# Designing a minibinder against a HicB antitoxin

An exposed strand edge offers backbone hydrogen bonds, but a binder that pairs with it must also accommodate the oily and charged side chains on either side. That is the problem posed by this site on a type II toxin-antitoxin system HicB family antitoxin from unclassified Chloroflexota.

Target sequence: MSNANRTAYVATYTHDDRAWIVQFRDPDLATFGRTLASAKRHARSALAVHLEVDDLVSANVDVVDDVRIPSAVADEVGRVVEQRSKVDALRSELAQATRRTAADLRRLGFSTRDVAEILGISGARVAQMDREASSS

Starting 63-residue minibinder: MEEKKIIIFLEGDDKEEKELAKKFLRKFKQTKNVTIKLSTKEGGTTYEVRDKEEIDKLIEKLK

Backbone model:
């Protein structure tokens, strides 16, 4: 279901002279932070002050962080981020496949020790999967 | 003409953070119709400035 009542604001971050400059286009609002992390905090605080709300999350306000990377390394950074995302997705898919296969083996009567040996995972991991399957 | 709003958070008595705040504010010396709010970690004083001269005064207060 879409978040039809949520409002999204774009904060743009540029590194300039040992600080991160934060700019929203609409509203025309600016702040800064010494680090990227503090700049992100300040962006959210500044928007909350501007909108006169105590908390952006409870007000259904989203902030999209547009972090500008120097063009000299932008492609390299993008490739690393994409590769890490793909690894995370594959890890998730492997975990799901492992759970399904372990459950199938257990249904066929294989012991947790045999499942662990067959799949190359720890017996503790198989026992955890059994507990999760029983509580669903 | 659309007003530009600047809200600055100083999280302590860090000299480097104050120096960065001054450098940041100097970027707007030629910008007209600027509203500036300065907030500290324990609450802040709001300064509403609309011209270059008032921005210079605010910079002096950060010293």
């Amino acid at each position: 279901m879409s978040n039809a009542n949520r409002t999204a604001y774009v904060a743009t971050y540029t590194h300039d002279d040992r600080a991160w400059i934060v700019q929203f286009r609409d509203p025309d609002l600016a702040t800064f932070g010494r680090t990227l992390a503090s700049a992100k905090r300040h962006a959210r605080s500044a928007l909350a002050v501007h909108l006169e709300v105590d908390d952006l999350v409870s007000a259904n306000v989203d902030v999209v962080d547009d972090v500008r990377i120097p063009s000299a390394v932008a492609d390299e950074v993008g490739r690393v981020v994409e590769q890490r995302s793909k690894v995370d997705a594959l890890r998730s898919e492997l975990a799901q496949a492992t759970r399904r296969t372990a459950a199938d083996l257990r249904r066929l009567g294989f012991s947790t020790r045999d499942v662990a040996e067959i799949l190359g995972i720890s017996g503790a991991r198989v026992a955890q999967m059994d507990r999760e399957a029983s509580s669903s | 003409m659309e007003e530009k709003k600047i809200i600055i958070f100083l999280e302590g008595d860090d000299k480097e953070e104050k120096e960065l705040a001054k450098k940041f504010l100097r970027k707007f010396k030629q910008t007209k119709n600027v509203t500036i709010k300065l907030s500290t970690k324990e609450g802040g004083t709001t300064y509403e400035v609309r011209d270059k001269e008032e921005i210079d005064k605010l910079i002096e207060k950060l010293k």

All structures and binding effects here are computed, and only experiments could confirm them. Each mutant is made from, and compared with, the best design so far. Target residues are always labelled as such; all others belong to the binder.

## The first strand and helix

Q: Phe9 rests on target His42, Ser45 and Ala46, and Phe24 on target Ile21, Ala30, Thr31 and Phe32. Briefly, what does Phe9→His/Phe24→Tyr do to binding?

A: It greatly impairs predicted binding. No reliable bound arrangement emerges. Both edits add polarity to packed rings, which may be costly, but their effects cannot be separated.

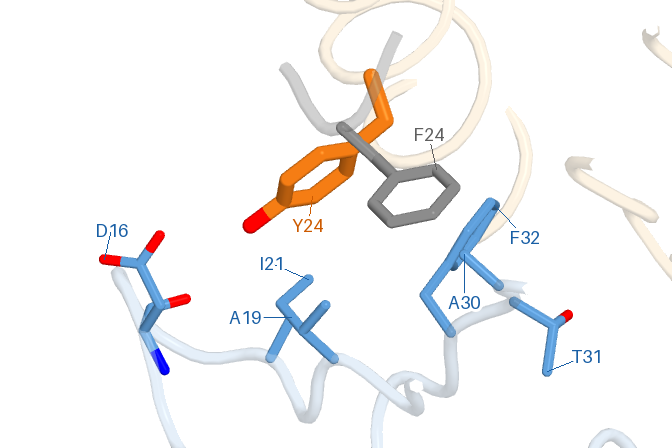
Phe24→Tyr, with the old side chain gray, the new one orange, and target residues including Ile21 and Phe32 blue. These views use one predicted model apiece and draw its polar contacts as dashes; the text counts only contacts that most of the models share.

Q: Ile6 grazes target Ala30, Ala21 lies against target Phe32, and Phe28 has no lasting contact. Is binding lost or kept with Ile6→Tyr/Ala21→Arg/Phe28→Met?

A: Predicted binding declines sharply. Tyr6 meets target Ala30, but Arg21 only brushes target Phe32, and Leu20, Phe24 and Lys37 lose some packing. Arginine may be too bulky for the alanine's place.

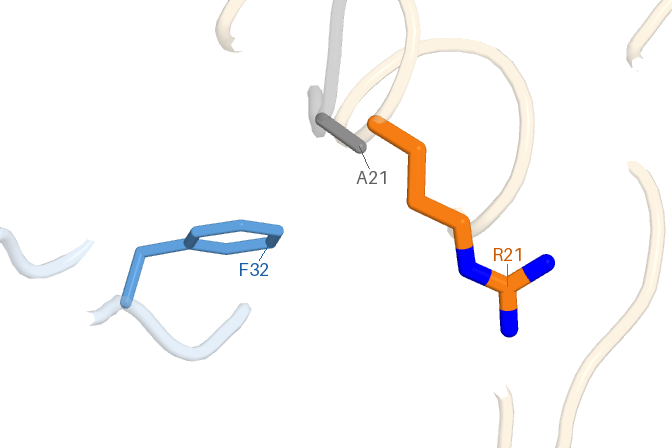
Ala21→Arg beside target Phe32.

Q: Glu2 skims target Asp28, Ile8 sits on target Phe32, and Asp56 makes no regular contact. How is binding affected by Glu2→Pro/Ile8→Val/Asp56→Lys?

A: Hardly at all, in the prediction. Val8 still reaches target Phe32, apparently an adequate substitute, while Pro2 and Lys56 have no target partner.

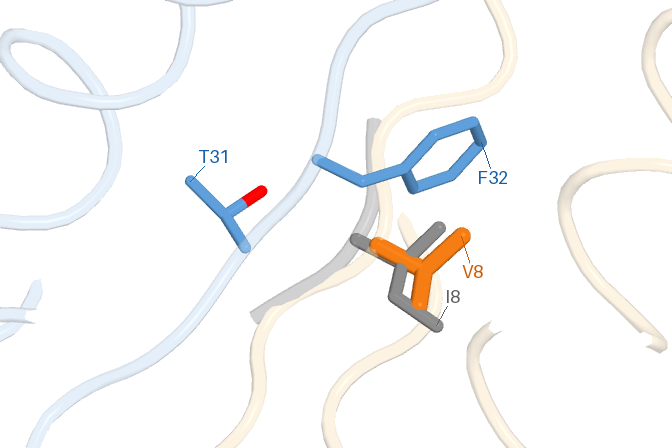
Ile8→Val with target Thr31 and Phe32.

Q: Leu20, on the first helix, contacts target Arg18, Ala19, Phe32 and Arg34. Is binding gained or reduced with Leu20→Trp?

A: Neither; modelled binding is about unchanged. Trp20 covers target Asp16, Ala19, Ile21 and Phe32 and hydrogen-bonds to the backbone of target Asp17. The new contacts may simply offset those given up.

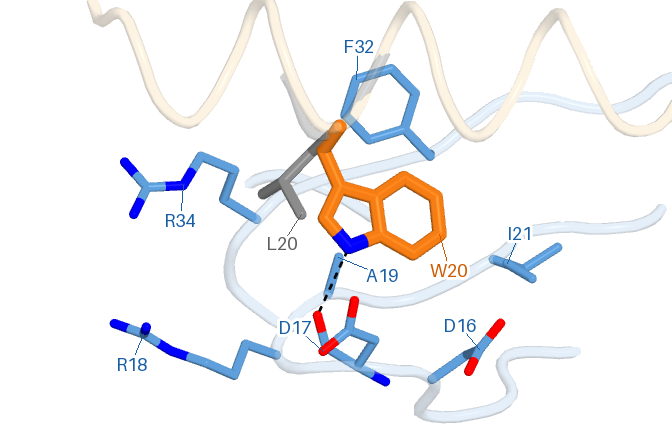
Leu20→Trp among target residues including Asp17, Ile21 and Phe32.

## The pairing strand and its surroundings

Q: Glu11, in a loop, forms a salt bridge with target Arg41 and a hydrogen bond with target His42. In short, what does Glu11→Asp do?

A: It has no real effect on computed binding. The shorter Asp11 loses both bonds and merely grazes target His42, suggesting that they contribute little overall.

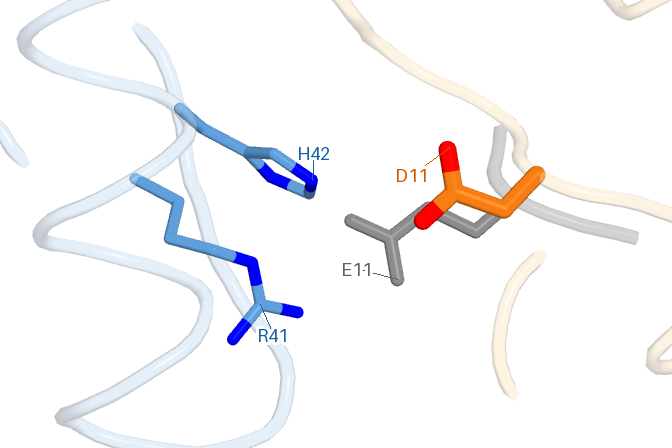
Glu11→Asp near target Arg41 and His42.

Q: Lys4 bonds to target Gln23 and Asp28, Phe9 lies along the target helix, and Leu20 spans target Arg18, Ala19, Phe32 and Arg34. Is binding kept or lost with Lys4→Leu/Phe9→Val/Leu20→Met?

A: Much predicted binding is lost. Leu4 touches target Asp28 and Leu29 without polar bonds, Val9 retains only target His42, and Met20 only target Phe32 and Arg34. Lost charge pairing and thinner packing could both contribute.

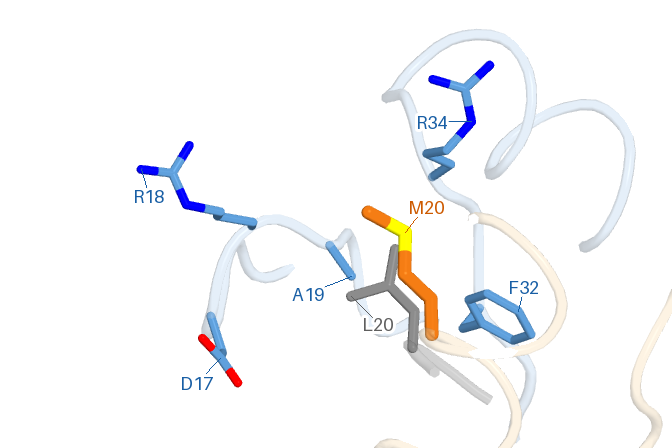
Leu20→Met with target Arg18, Ala19, Phe32 and Arg34.

Q: Ile6, on the first strand, scarcely reaches target Ala30. How is binding affected by Ile6→Val?

A: Positively, by prediction, and this becomes the best design so far. Val6 makes the same faint contact, so the contacts do not explain the gain.

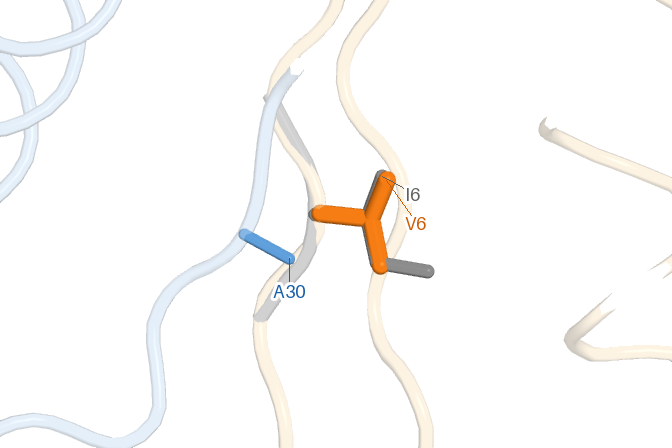
Ile6→Val beside target Ala30.

Q: Glu2 sits near the like-charged target Asp26. Ile7 contacts target Leu29, Ala46 and Val49, while its backbone bonds to target Ala30 and Thr31. Is binding gained or reduced with Glu2→Lys/Ile7→Phe?

A: Predicted binding is gained, and both edits carry forward. Lys2 brushes target Asp26, and Phe7 keeps the isoleucine's partners. Relief of repulsion, fuller hydrophobic packing or both may be responsible.

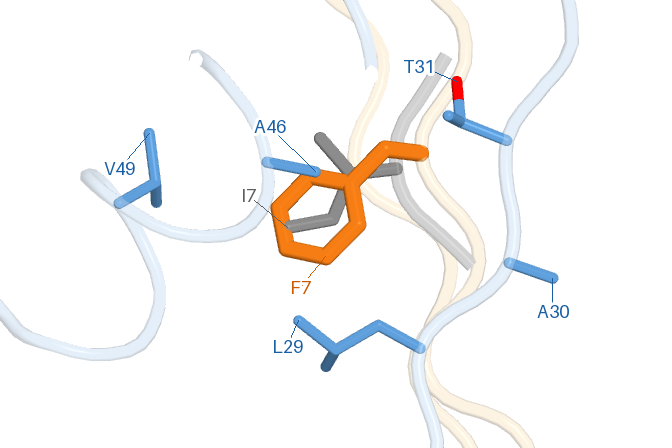
Ile7→Phe with target Leu29, Ala46 and Val49.

Q: Lys4 pairs with target Asp28, Phe9 rests on the target helix, and Glu11 pairs with target Arg41. Briefly, what does Lys4→His/Phe9→Lys/Glu11→His do?

A: It severely impairs predicted binding, leaving no dependable model of the complex. Placing a charge where a ring was packed, while removing the salt bridges, is a plausible cause.

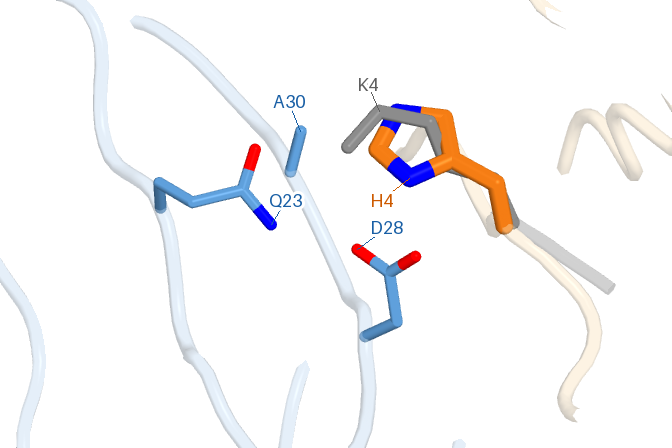
Lys4→His with target Gln23, Asp28 and Ala30.

Q: Lys4 bonds to target Gln23 and Asp28, and Val6 skims target Ala30. Is binding lost or preserved with Lys4→Glu/Val6→Leu?

A: Computed binding falls steeply. Glu4 now puts a negative charge beside target Asp28, so repulsion is a likely factor. Leu6 still only skims target Ala30, but may share the blame, since this position has mattered without a change in contacts.

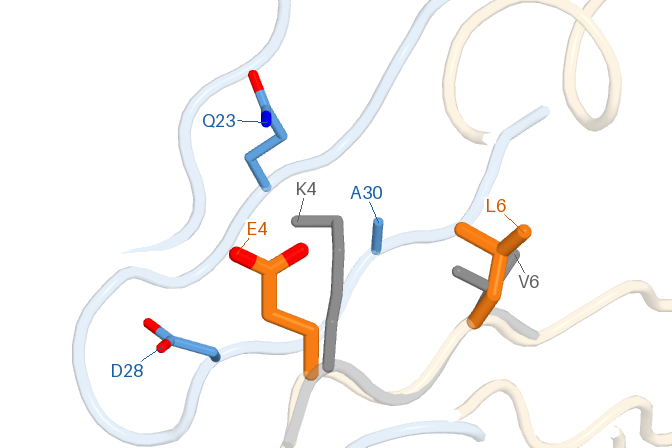
Lys4→Glu/Val6→Leu near target Gln23, Asp28 and Ala30.

Q: Ile8 leans on target Phe32. How is binding affected by Ile8→Val alone?

A: It isn't, really, in the model. Val8 now makes only glancing contact with target Thr31 and Phe32, so close packing here seems dispensable. Ile8 stays.

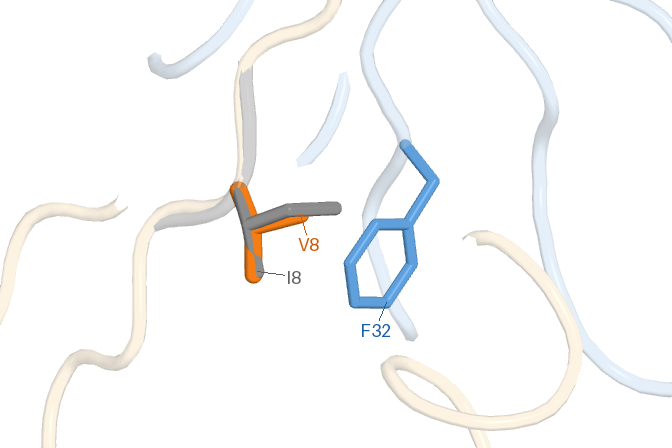
Ile8→Val beside target Phe32.

Q: Lys4 and Glu11 form salt bridges with target Asp28 and Arg41, respectively. Is binding gained or reduced with Lys4→Tyr/Glu11→Lys?

A: Predicted binding is greatly reduced. Tyr4 keeps only the hydrogen bond to target Gln23 and Lys11 disengages, although Lys2 picks up target Asp28. Since Asp11 gave up its bridge harmlessly, suspicion falls on losing Lys4 or on bringing positive charge near target Arg41.

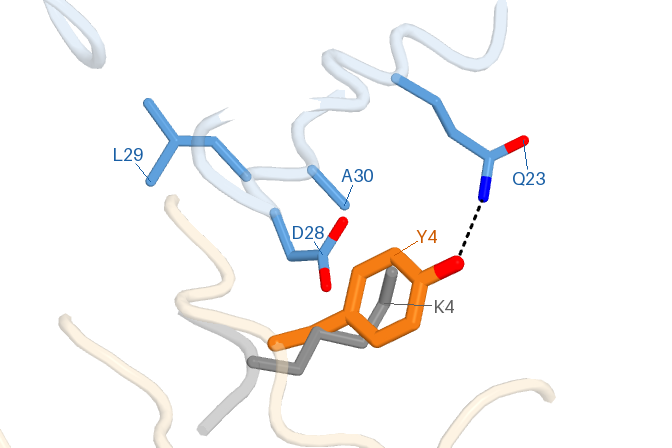
Lys4→Tyr with target residues including Gln23 and Asp28.

## The helix face and the periphery

Q: Lys5 pairs with the target backbone and hydrogen-bonds to target His50, while Leu20 and Phe24 cover the patch around target Phe32. In short, what does Lys5→Leu/Leu20→Tyr/Phe24→His do?

A: It strongly impairs modelled binding. Leu5 keeps the backbone pairing but loses the bond to target His50. Tyr20 reaches target Asp16 and Ile21, His24 retains only target Phe32, and Lys27 loses its bridge to target Asp16. Because position 20 tolerates tryptophan, the smaller, more polar His24 is a likelier culprit, though it is not tested alone.

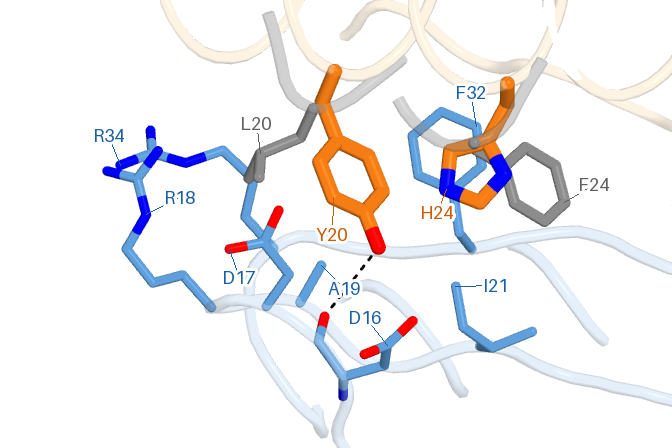
Leu20→Tyr/Phe24→His with target Asp16, Ala19, Ile21 and Phe32.

Q: Glu16 forms a salt bridge with target Arg18, and Leu20 contacts target Arg18, Ala19, Phe32 and Arg34. Is binding lost or kept with Glu16→Asp/Leu20→Ser?

A: Predicted binding is preserved, though neither edit is adopted. Binder Asp16 loses the bridge, while Ser20 still touches target Phe32 and hydrogen-bonds to target Arg34, perhaps compensating.

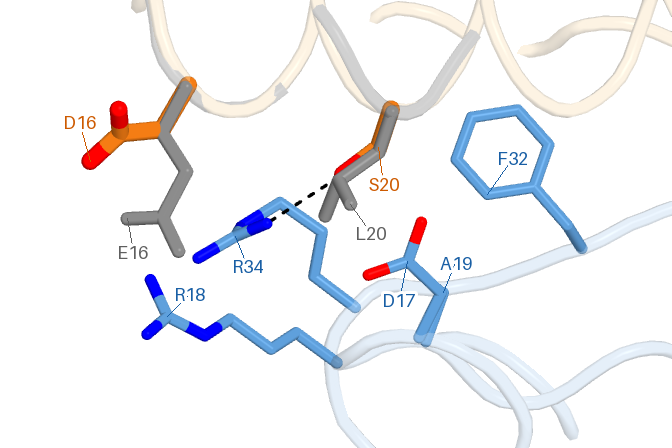
Glu16→Asp/Leu20→Ser near target Arg18, Phe32 and Arg34.

Q: The binder's Lys41 (loop), Val49 (third strand) and Glu60 (second helix) make no sustained target contact. How is binding affected by Lys41→Leu/Val49→Ala/Glu60→Ala?

A: Positively, by prediction, and all three edits carry forward. The new residues also stay clear of the target, and Phe7 loses its packing against target Leu29. The contacts leave this gain unexplained.

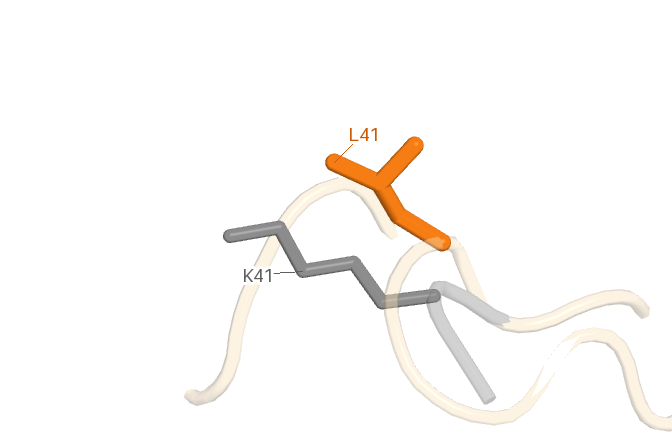
Lys41→Leu, with no target residue close enough to draw.

Q: On the first helix, Glu17 grazes target Phe32, and Lys22 has no consistent target partner. Is binding gained or reduced with Glu17→Ser/Lys22→Glu?

A: Computed binding is reduced. Ser17 brushes target Arg34, Glu22 remains unengaged, and Glu16 gains a bridge to target Arg34. These contacts do not account for the decline.

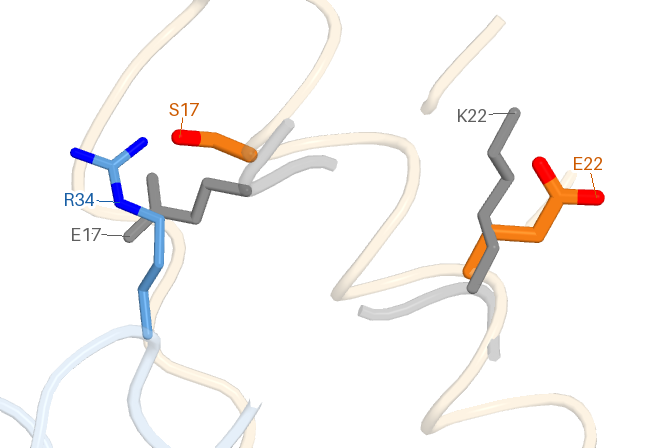
Glu17→Ser/Lys22→Glu with target Arg34.

## The whole interface

The best design overall carries Glu2→Lys/Ile6→Val/Ile7→Phe/Lys41→Leu/Val49→Ala/Glu60→Ala. It is predicted to bind far better than the starting design, with a confidently modelled interface.

Final sequence: MKEKKVFIFLEGDDKEEKELAKKFLRKFKQTKNVTIKLSTLEGGTTYEARDKEEIDKLIAKLK

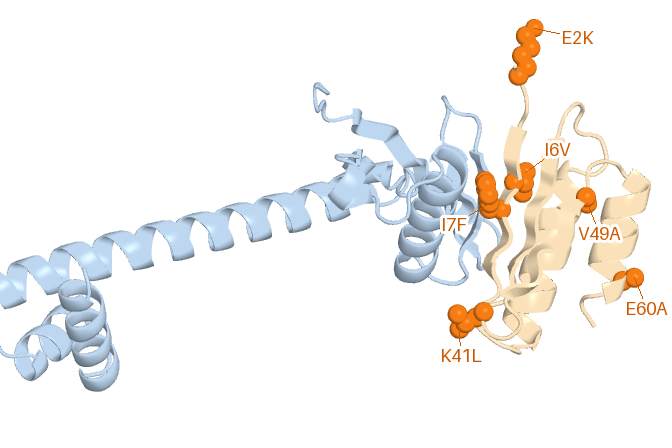
The final complex, with the target pale blue, the binder pale orange, and side chains that differ from the start as orange spheres.

The predictions favor a strand whose backbone pairs with target Asp28 and Ala30 through positions 5 and 7. Along it, they favor lysine at 4 beside target Asp28, valine at 6, and large hydrophobic side chains at 7 and 9 against the target helix. On the binder's first helix, they favor a small Ala21 and a nonpolar Phe24 over target Phe32.

Position 20 appears to accept both large and small side chains, and positions 8, 11 and 16 tolerate shorter relatives. The predictions argue against removing the positive charge at 4, putting polar side chains at 9 or 24, and crowding position 21, although each of these warnings rests on mutants with several edits.